The target is an RNA polymerase sigma-70 factor of the ECF subfamily, from Pedobacter.

Target sequence: MIIHLNENVVTECTLLAKVADGDHQAFRNIYQKYYNKVYTFSIRILHSQLLAEEVVQESMLKLWLMGPGVININNLDSYLKRIARNCAIDLLKRKELELKTDGKLGNTWEESHNETEEQILLNDVRKILNDGVSLLPQQQKLVYQLCHLEGLKYEEAANRLNLSVLTVQSYMKLALRFLRNYIKAHTDITVLLIIFKLL

Starting minibinder sequence: SRLALVAMALFSLSNPEFARLFSALEKTSDPDERKRIARRMALVFLRAFAQSSSDDDGGGGDDDEEESRLQFRFLRPYFARYL

Structure prediction before any mutation:
Amino acid sequence: MIIHLNENVVTECTLLAKVADGDHQAFRNIYQKYYNKVYTFSIRILHSQLLAEEVVQESMLKLWLMGPGVININNLDSYLKRIARNCAIDLLKRKELELKTDGKLGNTWEESHNETEEQILLNDVRKILNDGVSLLPQQQKLVYQLCHLEGLKYEEAANRLNLSVLTVQSYMKLALRFLRNYIKAHTDITVLLIIFKLL
Amino acid sequence: SRLALVAMALFSLSNPEFARLFSALEKTSDPDERKRIARRMALVFLRAFAQSSSDDDGGGGDDDEEESRLQFRFLRPYFARYL
């Protein structure tokens, strides 16, 4: 009697239940499983690879932001295609509006949330990161700033700093390792990771 | 929410585009612009998250997977408030 059940539906329900519980691998599996399906659906509407990729990304974002609510999805294929169609329509409407107004218009927006506590926390975390950057050896700091923050390619940074590309790569790895350890040491994240592991 | 902000700082070390957006978020107080930046940050995270697998040259092992798990969990409620 088990043979009567659709195994794809049962497997899909299991994946959605795992996503609802915060399982990041289950979400990655859904993303990979449905990427081409949503892309193929979207390109039939948009006739553009670039726009279809945007719709896929927006559709996956909406699925992720549902969090525990994904447990209520009865058919994920149909749900994602509905999201993709709506995203594609909104994208086409936005482009049409921009052409009519010959420019960009502001949107209606909600009042801001309580930003004071969030801003204090953001400033605190940013200060820790900036303090770590200030402690980097000078050439590692320059490599980090030019490549990581300003977006220079390693070859361009190597030219500006009179270094080999391999040295730029090495300095970047050293800088990022130091900064990661510095943030972990100064933010109680290590204690929180221990607590979550016990749970 | 402190854990979410720490997760963002750690992910910014893994992704230069996210790092620039994270810096821009600090400098912007306009609610509409902050919402636009947050949407781009979430999209950048998810694309990188979906592409990251154990076959990358990351070499981090369990620490990288642990960070990815925590980032996935704690960034969602943060971005959900904006989007």

All structures and outcomes here are computed predictions, and no binding was measured.

## Round 1: S52A

What does S52A do in the binder loop between helices 3 and 4? The design ranks about the same, so the starting sequence stays. Serine hydrogen bonds to target R28, whereas alanine has no hydroxyl and only grazes it. Binder E65 gains a salt bridge to R28, which may offset the loss.

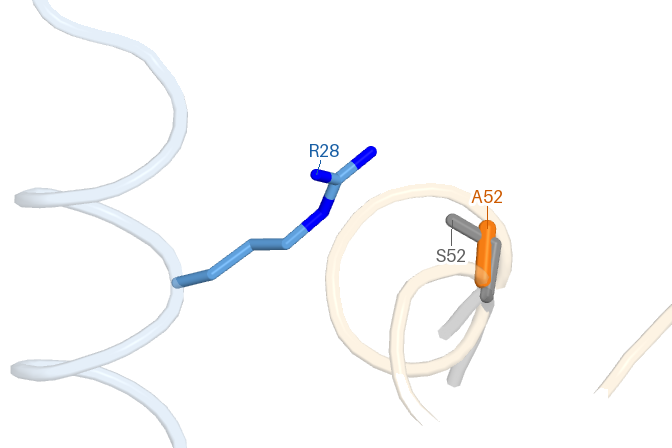
S52A is shown with target R28, with the old side chain in gray, the new one in orange and target residues in blue. Here and below, any dashes link polar atoms that lie close in one sampled model; the text follows the consensus of the predictions, so the two can differ.

## Round 2: V6I

How does V6I fare in the binder's first helix? Predicted affinity holds steady, and valine stays. Both side chains rest against target T187 and I189. Isoleucine keeps the branched, nonpolar character, and its extra carbon finds no new partner.

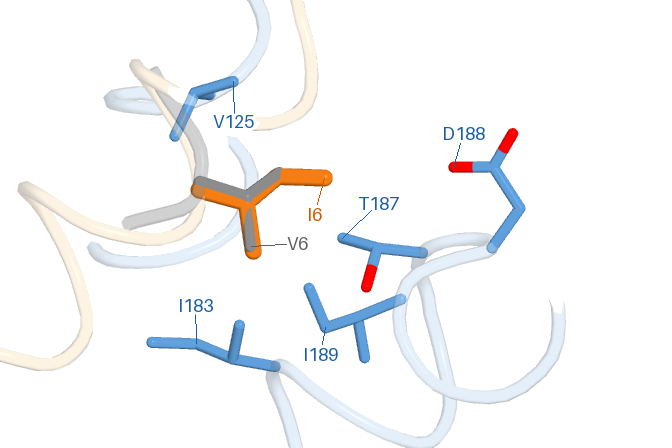
V6I is shown among target V125, I183, T187, D188 and I189.

## Round 3: E26M

What follows from E26M in binder helix 2? It scores level with the starting design and is set aside. Glutamate lies against target L122 and R126 and forms a salt bridge with the arginine. Neutral methionine gives up that bridge and the L122 contact, but still packs against R126 and has a backbone hydrogen bond with it. The charge pair appears dispensable.

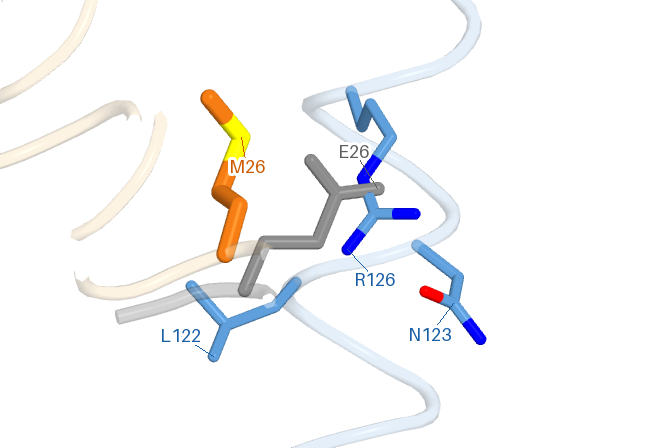
E26M is shown beside target L122, N123 and R126.

## Round 4: L75Q

How does the polar replacement L75Q affect binder helix 4? It is computed to be neutral and is not kept. Glutamine leans on target W64 as leucine does, plausibly using the nonpolar part of its side chain. Elsewhere, binder L25 gains contact with target L122, while binder L13 loses target Y144 and binder E67 loses its salt bridge to target K184.

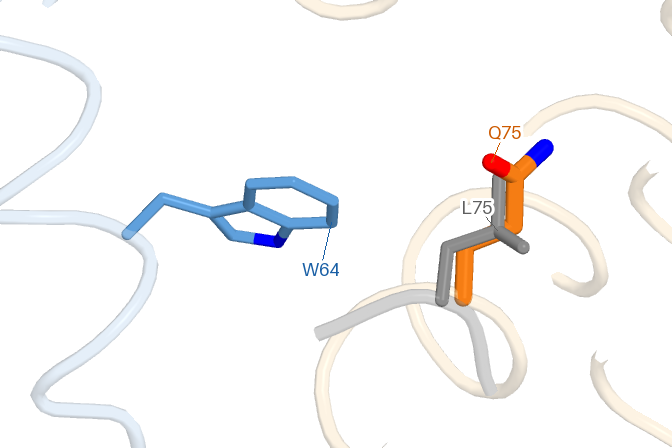
L75Q is shown next to target W64.

## Round 5: A50V

What comes of A50V at the end of binder helix 3? The ranking barely moves, and alanine remains. Either residue sits against target Y31. There seems to be room for valine beside this aromatic side chain, but the added bulk brings no further contacts.

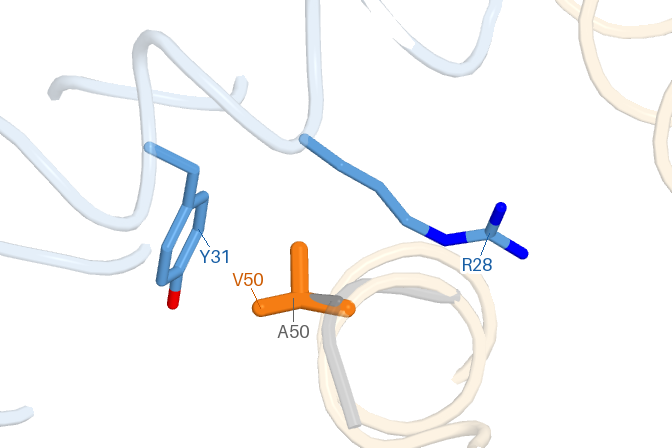
A50V is shown with target R28 and Y31.

## Round 6: E67A

What happens when E67A removes a charge from binder helix 4? The design is predicted to bind about as well, and the replacement is dropped. Glutamate forms salt bridges with target R180 and K184, while alanine makes no lasting contact. Binder S14 also loses its hydrogen bond to R180, though binder E65 gains a bridge to target R28. Exposed salt bridges often contribute little because water competes for the charges, which may apply here.

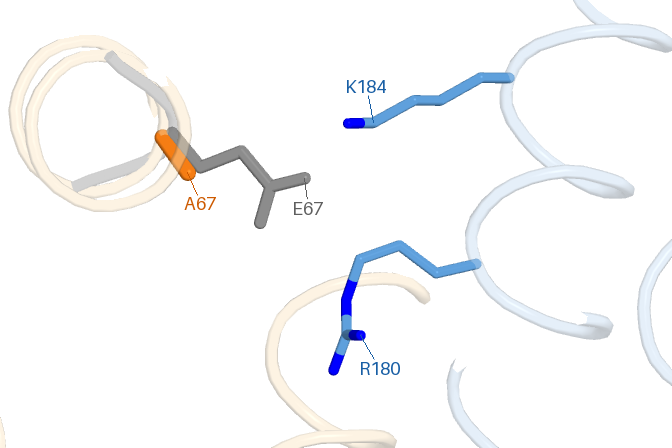
E67A is shown with target R180 and K184.

## Round 7: L43Y

How does L43Y play out in binder helix 3? Predicted affinity rises, and this becomes the best design so far. Leucine packs against target Q57, E58 and L61. Tyrosine keeps those contacts and adds a hydrogen bond to E58. A ring with a hydroxyl probably suits a patch that mixes a nonpolar side chain with polar ones.

Elsewhere, binder E65 gains a salt bridge to target R28. The gain comes despite binder R76 losing its hydrogen bond to the backbone of target L65, and binder R81 its bridge to target E118.

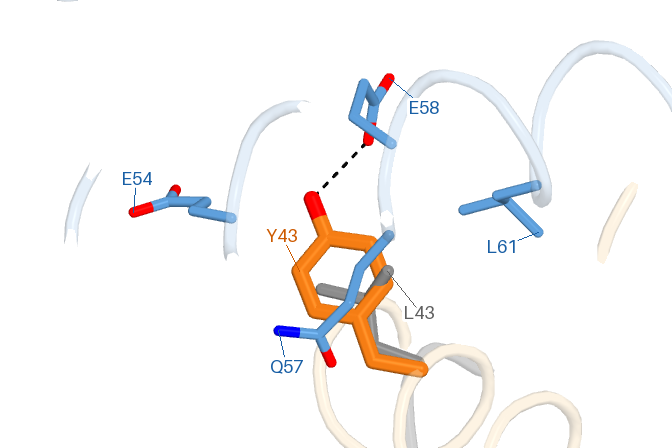
L43Y is shown among target E54, Q57, E58 and L61.

## Round 8: E26A

With Y43 in place, what is the effect of E26A? It ranks alongside the best design so far, so glutamate stays. The salt bridge to target R126 disappears, but alanine fits against target L122 and R126 and has a backbone hydrogen bond with target Q119. As with methionine, this suggests the position needs no negative charge.

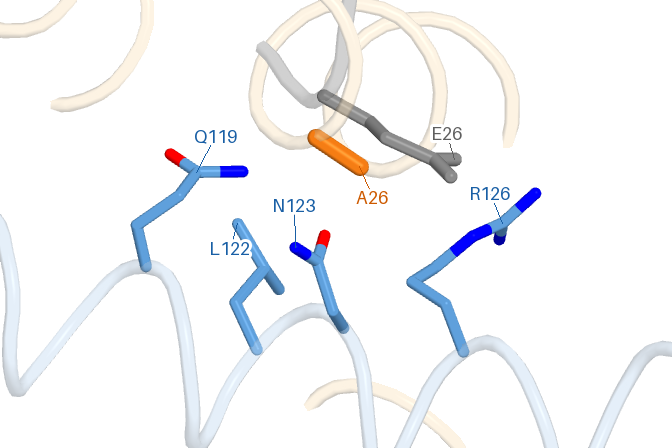
E26A is shown with target Q119, L122, N123 and R126.

## Round 9: F49P

What does F49P do near the end of binder helix 3? Predicted binding is essentially unchanged, and proline is not adopted. Phenylalanine covers target H24, F27 and R28 and has a backbone hydrogen bond with R28, whereas proline just brushes R28. Binder A50 also loses its contacts with target Y31 and Q32. Binder F45 and R47 pick up target H24 and Y31, respectively, perhaps making up the difference.

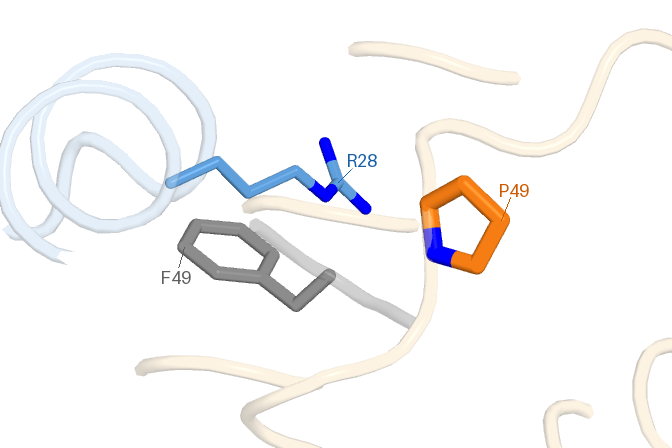
F49P is shown with target R28, with the old binder overlaid on the new pose.

## Round 10: F49L

And F49L, at the same position? This design scores above the best design so far and takes its place, carrying both Y43 and L49. Leucine keeps the H24 contact and the backbone hydrogen bond with target R28, but loses phenylalanine's packing against target F27 and R28.

In binder helix 1, A4, L5 and M8 gain contacts with target L121, D124 and V125, respectively. The local contacts alone do not explain the gain. Leucine may let the binder settle differently while preserving a backbone bond that proline loses.

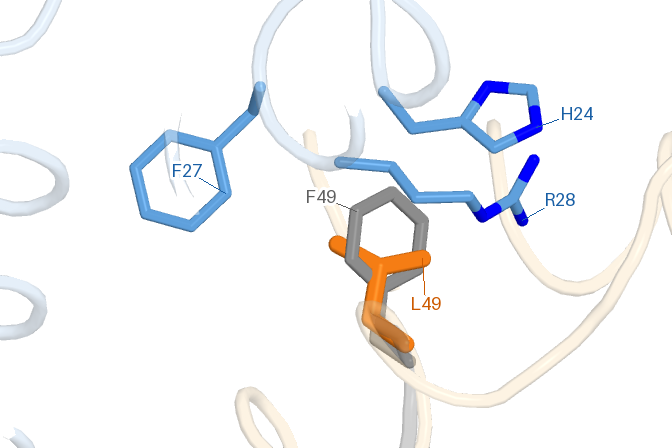
F49L is shown beside target H24, F27 and R28.

## Round 11: E65Y

How does E65Y fare in binder helix 4? It is computed to be neither favorable nor unfavorable, and is left behind. Glutamate hydrogen bonds to target H24 and Q25 and forms a salt bridge with target R28. Tyrosine trades these for packing against H24 and Q25, so ring contact apparently can stand in for the polar bonds.

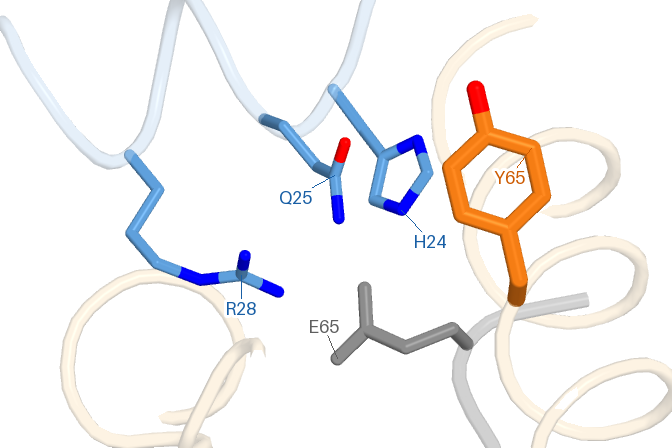
E65Y is shown with target H24, Q25 and R28.

## Round 12: S54D

What does S54D change in the binder loop after helix 3? Predicted affinity stays much the same, and serine is retained. Neither residue is in sustained contact with the target, so the new charge has no steady partner. Binder S52 loses a backbone hydrogen bond with target R28, while binder D32 gains a hydrogen bond to target N107.

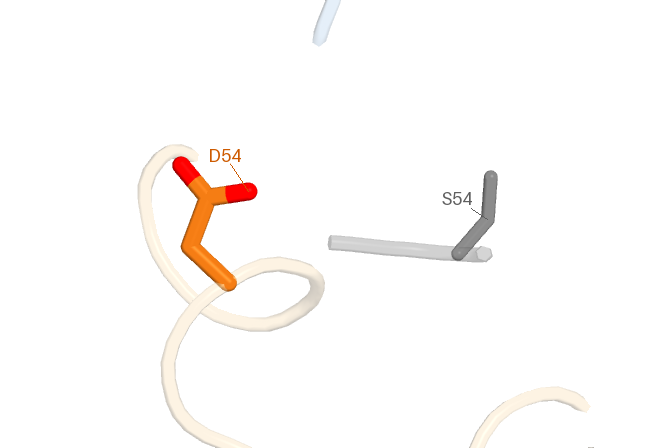
S54D is shown with the old binder overlaid on the new pose and no target residue near enough to draw.

## Round 13: R69P

What is the result of R69P in binder helix 4? The design ranks far worse and is discarded. Arginine only skims target G22, H24 and L199, and proline makes no lasting contact. Farther away, binder V6, L25 and S52 lose interactions with target I189, L122 and R28, respectively, while other contacts form. Proline can disrupt a helix, but the drop may also reflect the loss of arginine itself, whose light contacts do not explain so large an effect.

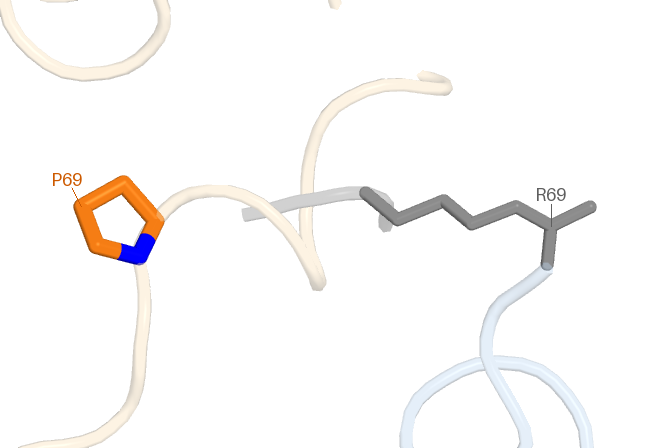
R69P is shown with the old binder superimposed on the new pose and no target residue within drawing range.

## Round 14: L5R

How does L5R affect binder helix 1? It scores on a par with the best design so far, and leucine stays. Both side chains lie against target D124 and V125. Arginine's long hydrocarbon stem can probably take over leucine's role, but its charge forms no salt bridge with D124.

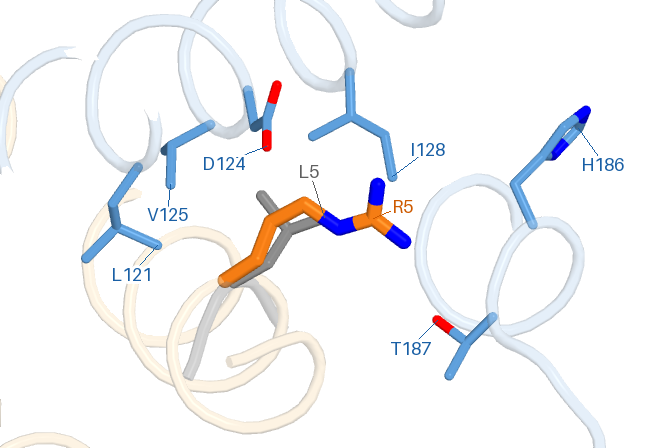
L5R is shown among target L121, D124, V125, I128, H186 and T187.

## Round 15: L3P

What about L3P, near the binder's N-terminus? The ranking is much as before, so the replacement is not carried forward. Leucine touches target I189 and L192, while proline touches target V191 instead. Proline is often tolerated in the first turn of a helix, and here it still finds a nonpolar neighbor.

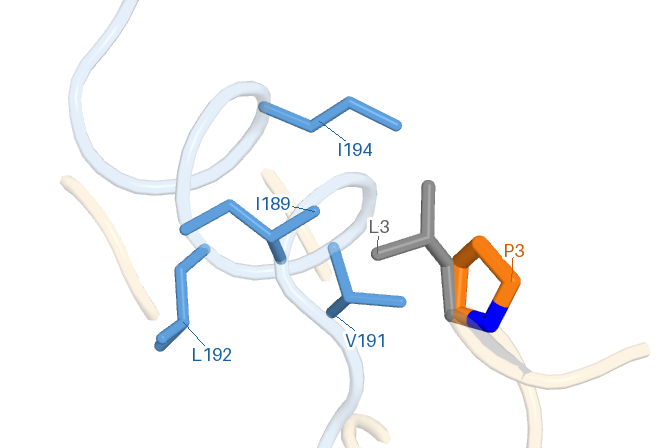
L3P is shown with target I189, V191, L192 and I194.

## Round 16: E65Q

What does the neutral amide of E65Q do? The binder is predicted to hold about as well, and glutamate remains. Glutamine preserves the hydrogen bonds to target H24 and Q25 but loses the salt bridge to target R28. Together with the tyrosine result, this suggests the bridge adds little.

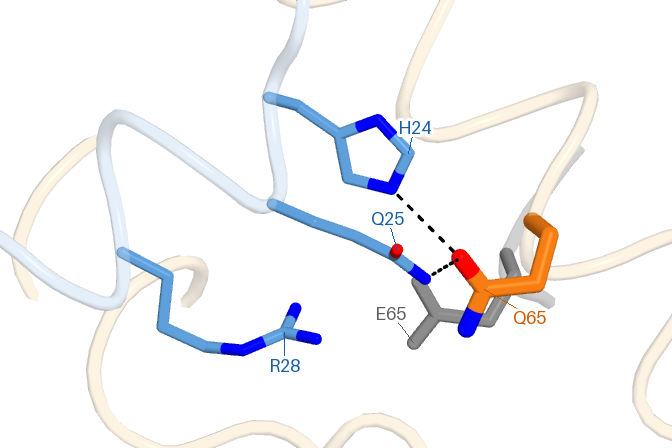
E65Q is shown beside target H24, Q25 and R28.

## Round 17: R69L

How does R69L turn out? Predicted affinity falls sharply, and arginine stays. Its glancing contacts with target G22, H24 and L199 vanish, leucine finds no steady partner, and the binder takes a different pose. Leucine suits helices well, so helix disruption is unlikely to explain both results at this position. Arginine's charge or length may support the binder's shape or placement in a way the contacts do not reveal.

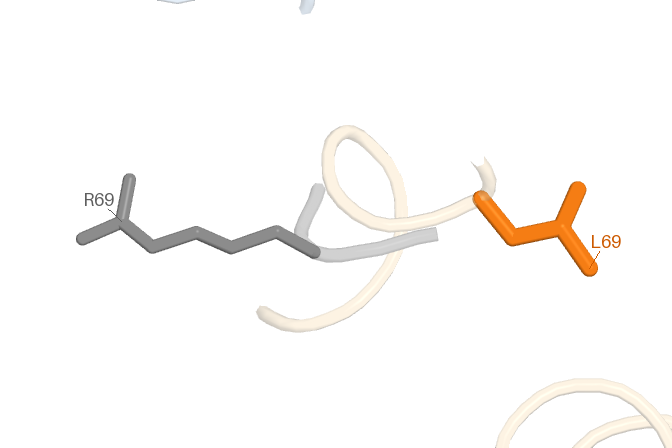
R69L is shown with the old binder overlaid on the new pose and no target residue close enough to include.

## What the predictions favor

The best design overall is L43Y/F49L, which ranks better than the start and has a confidently predicted interface.

Final sequence: SRLALVAMALFSLSNPEFARLFSALEKTSDPDERKRIARRMAYVFLRALAQSSSDDDGGGGDDDEEESRLQFRFLRPYFARYL

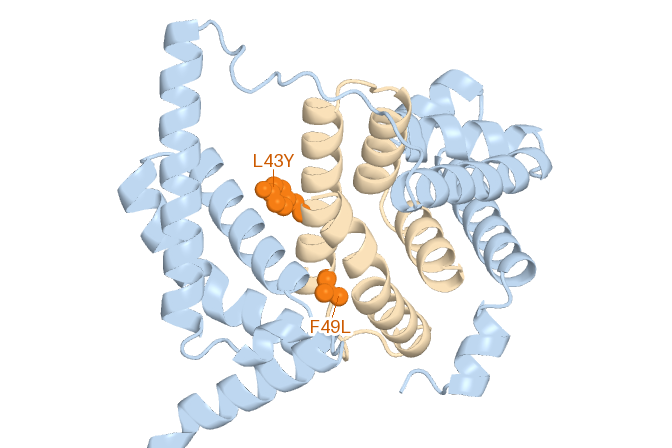
The final complex is shown with the target in pale blue, the binder in pale orange and the changed side chains as orange spheres.

The modelled interface rests on largely nonpolar surfaces. Binder F45, L46, F72, R76 and F79 gather around target W64, with L46 and F72 also reaching target F27. Binder L10 and L13 meet target R180 and I183, and L13 extends to target L129, Y144, L176 and L179. Binder F22 covers target L122, V125 and R126. None of these binder positions was varied, so their importance is inferred from contacts alone.

The predictions favor tyrosine at binder position 43, where it can both pack against target L61 and hydrogen bond to target E58. At position 49, beside target H24, they favor leucine over phenylalanine or proline. At position 69 they favor keeping arginine, despite its light contact, and avoiding proline and leucine.

Elsewhere the target appears more accommodating. The salt bridges from binder positions 26, 65 and 67 can each be given up singly with little predicted cost. Extra bulk at 6 or 50, a new charge at 5 or 54, and the replacements at 3, 52 and 75 are all tolerated but bring no predicted gain.